The binder covered a patch of the citrate lyase acyl carrier protein from Bacteroidota formed by one helix, the loops beside it and the C-terminal tail. The helix offered small side chains at one end and charged ones at the other.

The target sequence was: MVIKQQAQAGTFESSDMLVLVEPVSEGTGRVIELHSPVMVQFGKSIKEEINNALDEYEIKDVRLICNDKGALSATISARVETAIRRALQIQDGVLPS

The starting design, a helical minibinder of 94 residues, was: SDRKLYKFVEKIFAKALKKAIKKEKKVTEKNLSNIFDKAQKEAEKELEKLGLLKSPKVRQILNDITEELFLIFRKALKESPKKFEKVTKVYLNV

Predicted complex (target, then binder):
């Protein structure tokens, strides 16, 4: 799938992650910038969660800027997916079932 | 500002969601969507009492909050009951 627009999800607040998604030229690959207070201990696992979300949507070319303020794993996964869905222009006005 | 309005609507939804969760004997992946539907309806009633539900901006904020929190709670529930409890404490502290 191809990123169509800039999008974001989350906030800069404590226990949250701000995720910014930007389109890039075909062939650029995944450009992931992660800023986290727990980078040394958890940076690898956070990047794995981000890549898993990108794999689920089959995204080859994207720029992600992630600013973590100590988010829970479920929060990280959810914010990344929400930002990806918004950038793909997947709009669901109905609660997921 | 939009930030203050977002926080206000989020607090109303969080109270409604806490109530809806407490009414369930057990929260499961199967009933989580219905729990969130009930919480959104309750939040709409509160916002209507305040005269705010007429605003398209308020309706959009409520929809965004509901969808964003549903995904967090669903992912936590899939991980474990302990993780679900943890997100409840973080997001429903009202």
């Amino acid at each position: 799938m191809v990123i169509k627009q800039q999008a974001q999800a989350g906030t800069f607040e404590s226990s949250d992650m701000l995720v910014l998604v930007e389109p890039v030229s075909e062939g650029t690959g995944r450009v992931i910038e992660l800023h986290s207070p727990v980078m040394v201990q958890f940076g690898k696992s956070i990047k794995e969660e981000i890549n898993n979300a990108l794999d689920e949507y089959e995204i080859k070319d994207v720029r992600l800027i992630c600013n973590d303020k100590g988010a829970l794993s479920a929060t990280i996964s959810a914010r990344v997916e929400t930002a990806i869905r918004r950038a793909l222009q997947i709009q669901d006005g109905v609660l997921p079932s | 500002s939009d930030r203050k309005l977002y926080k206000f609507v989020e607090k109303i939804f969080a109270k409604a969601l806490k109530k809806a969760i407490k009414k369930e004997k057990k929260v499961t992946e199967k009933n989580l969507s219905n729990i969130f539907d009930k919480a959104q309806k309750e939040a709409e009633k509160e916002l209507e009492k305040l005269g705010l539900l007429k605003s398209p901006k308020v309706r959009q904020i409520l929809n965004d909050i509901t969808e964003e929190l549903f995904l967090i709670f669903r992912k936590a529930l899939k991980e474990s009951p302990k993780k679900f409890e943890k997100v409840t404490k973080v997001y429903l502290n009202v």

All structures and effects on binding described here were computed, so they are plausible estimates and not measurements. At the outset, binder helix 3 lay against the target helix, helix 4 reached target Leu72 and Thr75, and helix 1 formed salt bridges with target Glu13. Each design was made from, and compared with, the best one so far, called the incumbent. All changes were to the binder.

The first design carried p.Lys86Leu, at a helix 4 lysine that rested against target Leu72. Per the model, the change probably impaired recognition of the target. The variant could not be placed reliably, so its contacts were unknown. Leucine might seem a natural partner for another leucine, but the position may have needed lysine's charge or its tolerance of solvent.

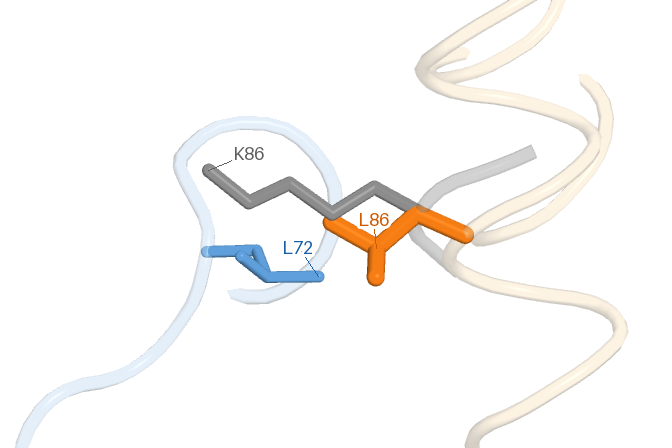
The p.Lys86Leu change beside target Leu72, with the old side chain in gray, the new one in orange and the target residue in blue. Each close-up shows one of several predicted models, with close polar atoms joined by dashes; the discussion ignores those that don't recur across predictions.

In p.Asp64Glu + p.Glu68Leu, two acids of helix 3 were replaced: Asp64 had grazed target Arg86, and Glu68 had formed salt bridges with target Arg79 and Arg86. Had the binder taken on both changes, the predicted result would have been a large loss of binding. No dependable arrangement of the complex emerged. Depriving two arginines of their counter-charge was the likeliest cause, although neither change was tested alone.

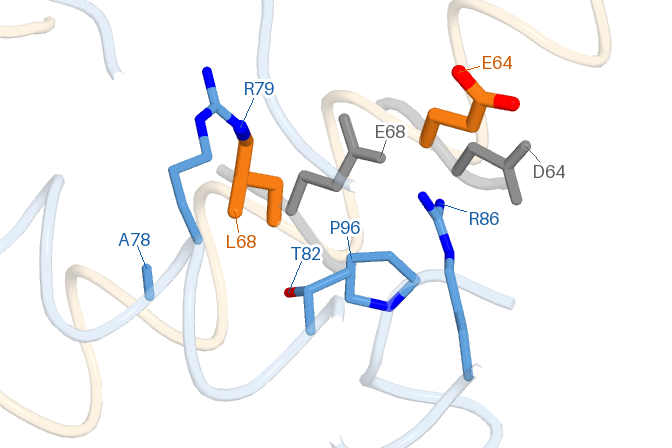
The p.Asp64Glu + p.Glu68Leu changes with target Ala78, Arg79, Thr82, Arg86 and Pro96.

The change p.Lys86Met returned to the lysine lying against target Leu72. It left the binder's predicted hold looser than the incumbent's, and the binding geometry was again uncertain. Methionine is long and flexible like lysine, so the two substitutions together suggested that the charged tip mattered.

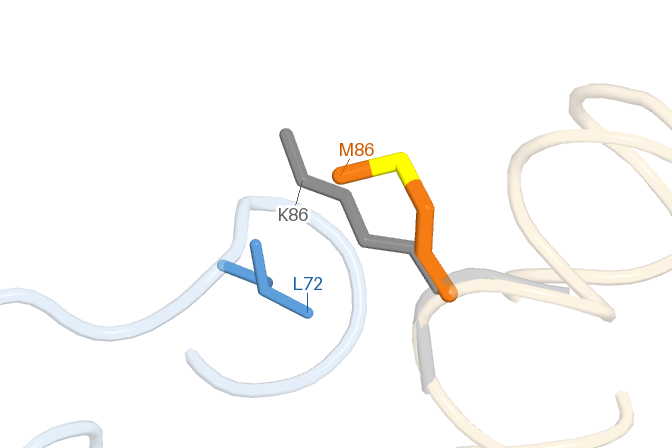
The p.Lys86Met change beside target Leu72.

The next design, p.Leu71Ile, altered a helix 3 residue seated against target Ala78 and Glu81. When it was modeled, the complex was strongly destabilized, and no trustworthy contacts could be read. Isoleucine branches next to the backbone, which may have suited the helix less well and shortened the reach toward the small alanine.

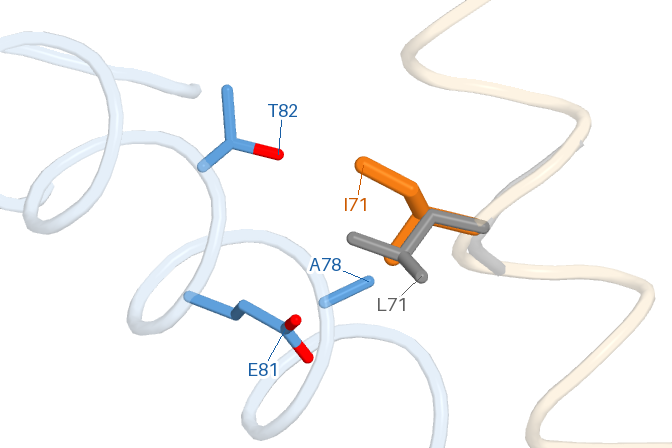
The p.Leu71Ile variant laid onto the earlier design's pose, with target Ala78, Glu81 and Thr82.

With p.Glu67Arg, the charge was reversed at a helix 3 position that skimmed the target tail from Asp92 to Leu95. Per the model, this probably impaired recognition severely, and the binder had no well-defined placement. Such light contacts did not explain so large an effect; repulsion from the target's arginines was one possibility.

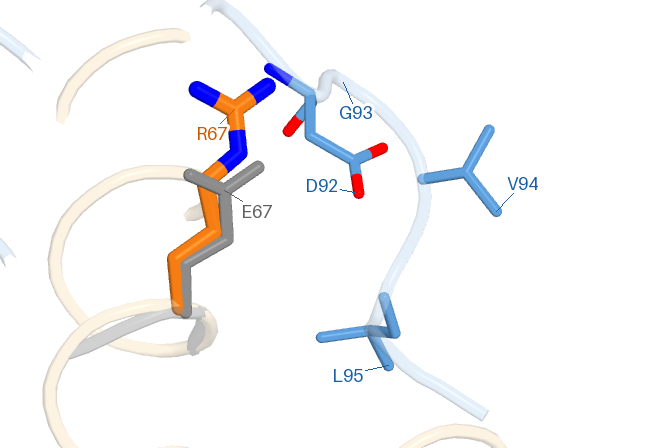
The p.Glu67Arg variant laid onto the earlier design's pose, with target Asp92, Gly93, Val94 and Leu95.

The change p.Phe70Leu removed a helix 3 ring that leaned on target Pro96. Had the binder adopted it, the expected result would have been essentially no change in binding, and the incumbent was kept. Leucine made no persistent contact with the target, implying that the packing of ring against proline contributed little in this setting.

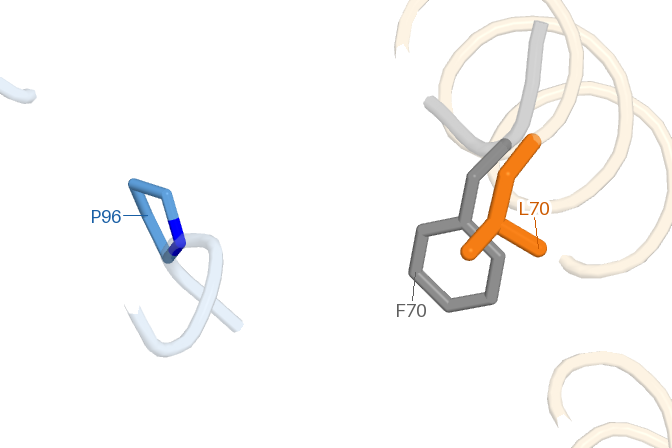
The p.Phe70Leu change beside target Pro96.

In p.Asp64Asn, the aspartate that grazed target Arg86 became a neutral amide of similar size. This left the modeled hold on the target tighter, and the design became the incumbent. Binder Asn64 only brushed target Asp92, so no strong new contact accounted for the gain. Removing a negative charge near that aspartate may have eased repulsion.

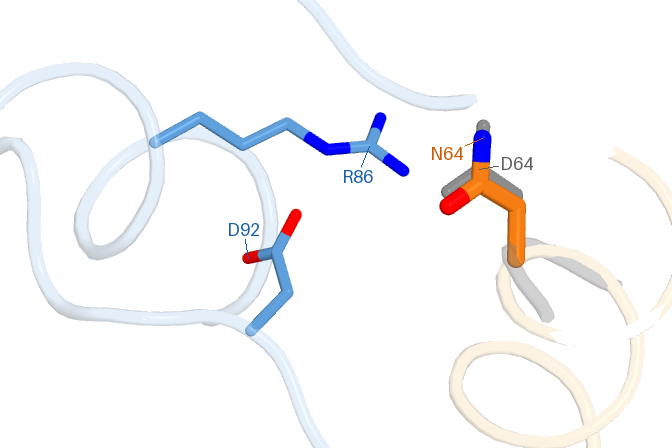
The p.Asp64Asn change with target Arg86 and Asp92.

On that background, p.Tyr91Met replaced a helix 4 tyrosine that was hydrogen-bonded to target Thr75. When the change was modeled, the complex was greatly destabilized. The variant found no credible docking position. Methionine has no ring and is a poor hydrogen-bonding partner, and either shortcoming could have been responsible.

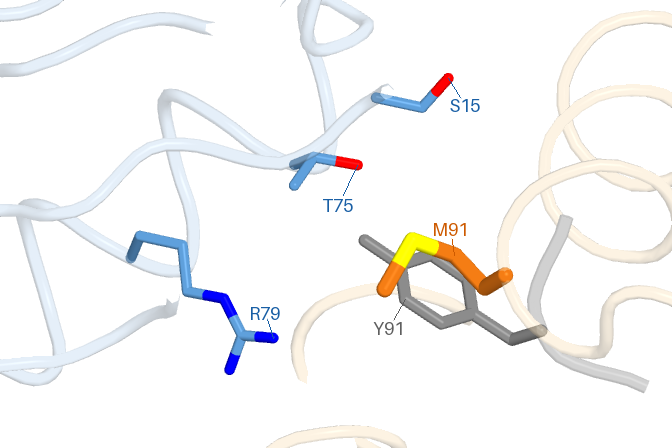
The p.Tyr91Met change with target Ser15, Thr75 and Arg79.

The change p.Glu79Met replaced a helix 3 glutamate that was hydrogen-bonded to target Ser73. Per the model, it probably enhanced recognition, and it was carried forward with Asn64. The methionine settled against target Ser73 and Ala74. Elsewhere, binder Lys83 gained a hydrogen bond to target Ser73, and binder Val90 met target Leu72. A flexible nonpolar chain plausibly fitted this end of the target helix better than a carboxylate, which is costly to withdraw from water.

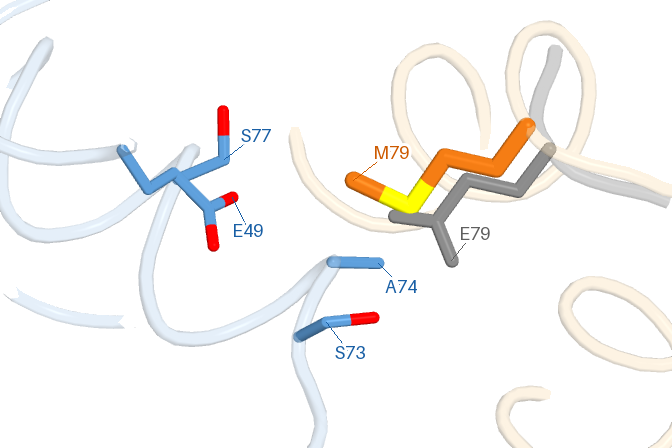
The p.Glu79Met change with target Glu49, Ser73, Ala74 and Ser77.

The design p.Tyr91His revisited the tyrosine bonded to target Thr75. With this change, the predicted result was an improvement in binding, and His91 joined the incumbent. Histidine kept the hydrogen bond, although binder Lys75 lost its packing with target Ala74 and binder Lys83 its bond to target Ser73. Taken with the methionine variant, this suggested that the site favored a ring able to hydrogen-bond. The contacts did not show why histidine outdid tyrosine.

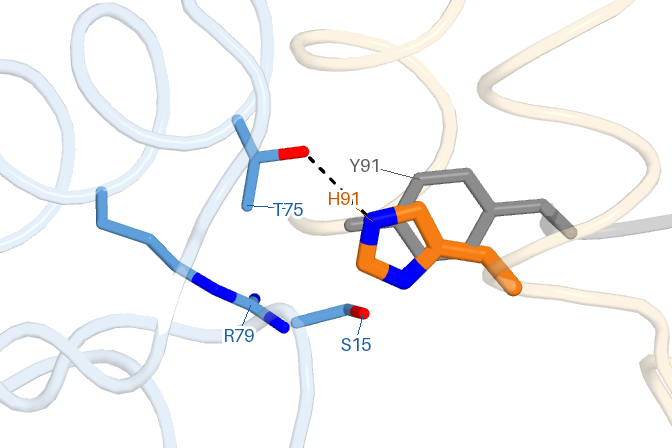
The p.Tyr91His change with target Ser15, Thr75 and Arg79.

In p.Ser33Lys + p.Gln40Lys, both changes fell in helix 2, where Ser33 had lightly touched target Leu95 and Gln40 target Val94. The pair left the computed hold looser than the incumbent's. Binder Lys33 lay against target Leu95, while Lys40 had no lasting partner. Added positive charge may have been a poor match for this nonpolar stretch of the tail, but the two effects could not be separated.

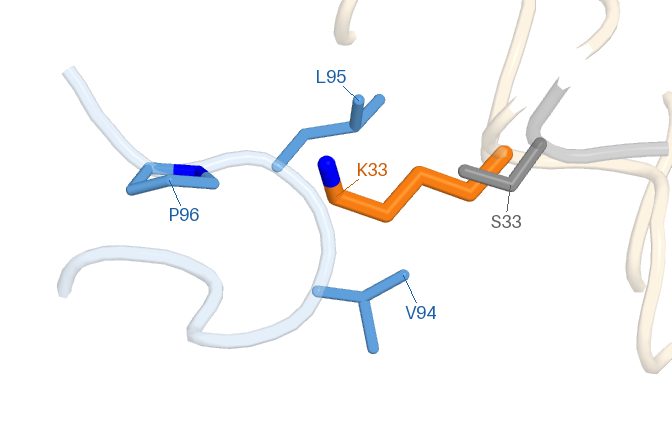
The p.Ser33Lys change with target Val94, Leu95 and Pro96.

The change p.Arg74Tyr affected a helix 3 arginine in marginal contact with target Pro96. When it was modeled, the complex was severely destabilized, and its geometry could not be settled. The original contact offered little explanation, though a rigid ring may have been unable to follow the tail as a flexible, charged chain could.

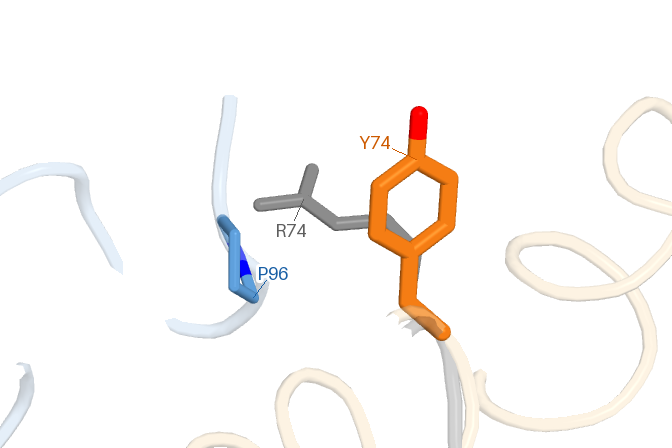
The p.Arg74Tyr variant laid onto the earlier design's pose, with target Pro96.

With p.Met79Lys, a positive charge replaced the methionine covering target Ser73 and Ala74. Per the model, this probably impaired recognition, so methionine stayed. The loss came even though binder Lys79 formed a salt bridge with target Glu49 and binder Lys75 regained target Ala74. Since methionine had surpassed both an acid and a base, nonpolar packing seemed more valuable here than a polar link.

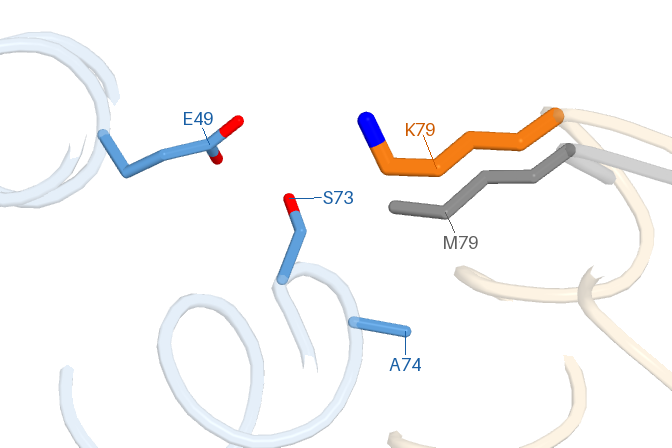
The p.Met79Lys change with target Glu49, Ser73 and Ala74.

The design p.Lys75Glu reversed the charge of a helix 3 lysine that lay over target Ser77 and Ala78, hydrogen-bonded to that serine and paired with target Glu81. Had the binder taken it on, the expected result would have been a major loss of binding. No convincing bound arrangement was obtained. The change presumably turned a salt bridge into repulsion between two acids.

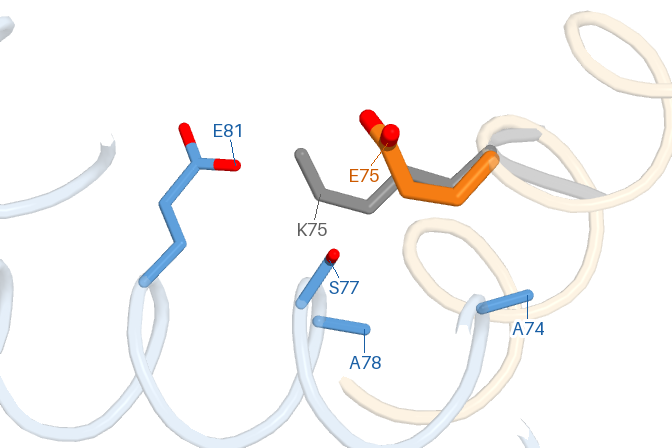
The p.Lys75Glu change with target Ala74, Ser77, Ala78 and Glu81.

The change p.Asn64Gln lengthened an amide that, in the incumbent, just reached target Arg86. It left the predicted hold about as it was, and asparagine was retained. Glutamine made the same faint contact, consistent with neutrality mattering more than length at this position.

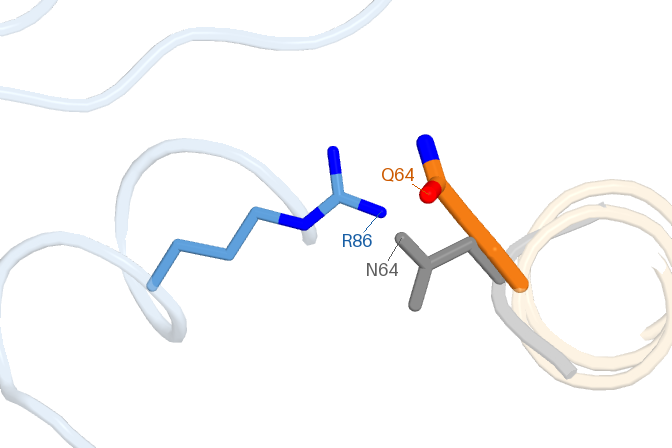
The p.Asn64Gln change beside target Arg86.

In p.Arg3Tyr + p.Leu71Met, one change replaced a helix 1 arginine that by then had no stable target contact, and the other the leucine against target Ala78 and Glu81. When the pair was modeled, the complex was stabilized, and both changes were carried forward. Binder Tyr3 lay along target Thr11, Phe12 and Glu13 and hydrogen-bonded to the glutamate. Binder Met71 kept the leucine's partners and also reached target Pro96. In addition, binder Lys7 packed against target Glu13, and binder Asn64 gained packing and a backbone hydrogen bond with target Arg86, while binder Met79 lost touch with target Ser73. Both new side chains widened the interface, so either or both could have produced the gain.

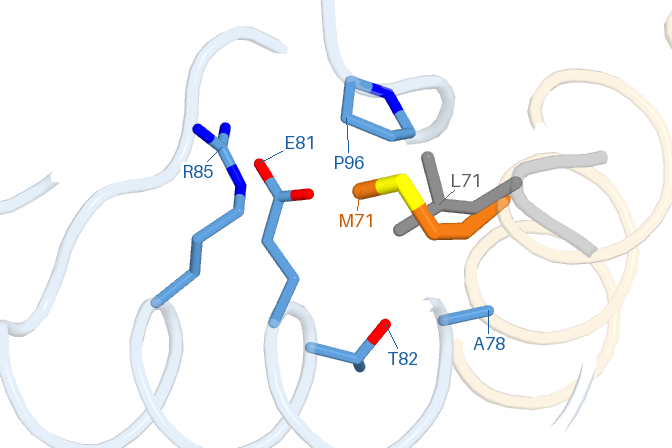
The p.Leu71Met change with target Ala78, Glu81, Thr82, Arg85 and Pro96.

The change p.Tyr6Leu replaced a helix 1 tyrosine that only glanced off target Thr11. Per the model, it probably impaired recognition greatly, and the binder's position became uncertain. The slight contact did not explain this; the ring may have supported the binder's own fold.

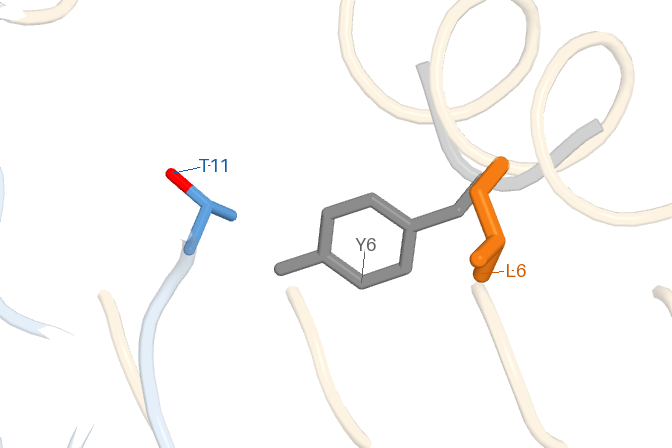
The p.Tyr6Leu variant laid onto the earlier design's pose, with target Thr11.

The best design overall carried p.Arg3Tyr + p.Asp64Asn + p.Leu71Met + p.Glu79Met + p.Tyr91His. It was predicted to bind far better than the starting design, with a confidently modeled interface.

Its sequence was: SDYKLYKFVEKIFAKALKKAIKKEKKVTEKNLSNIFDKAQKEAEKELEKLGLLKSPKVRQILNNITEELFMIFRKALKMSPKKFEKVTKVHLNV

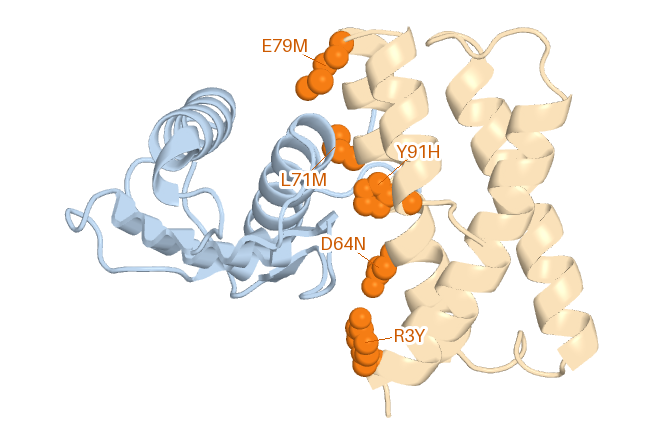
The whole final complex, with the target in pale blue, the binder in pale orange and the side chains that differ from the start as orange spheres.

The predictions favored a binder whose helix 3 matched both ends of the target helix. The small target residues Ala74, Thr75 and Ala78 took nonpolar cover from binder Met79, Ile72 and Met71. The charged end took opposite charges, with binder Lys75 facing target Glu81, Glu68 facing target Arg79 and Arg86, and Glu67 facing target Arg86, while a neutral amide was preferred at binder position 64. On the flanks, the best design set hydrogen-bonding rings, His91 and Tyr3, against target Thr75 and Glu13, although Tyr3 was never tested alone. The target tail lay against binder Phe36, Asn63, Thr66 and Phe70, the last of which tolerated leucine, and its backbone was hydrogen-bonded by binder Arg74.

In the binder, the predictions disfavored charge reversal at 67 or 75, a side chain branched near the backbone at 71, a charge at 79, and nonpolar replacements at 86, 91 and probably 68. They also argued against adding lysines at 33 and 40 together, and against treating Tyr6 or Arg74 as dispensable because their contacts looked slight.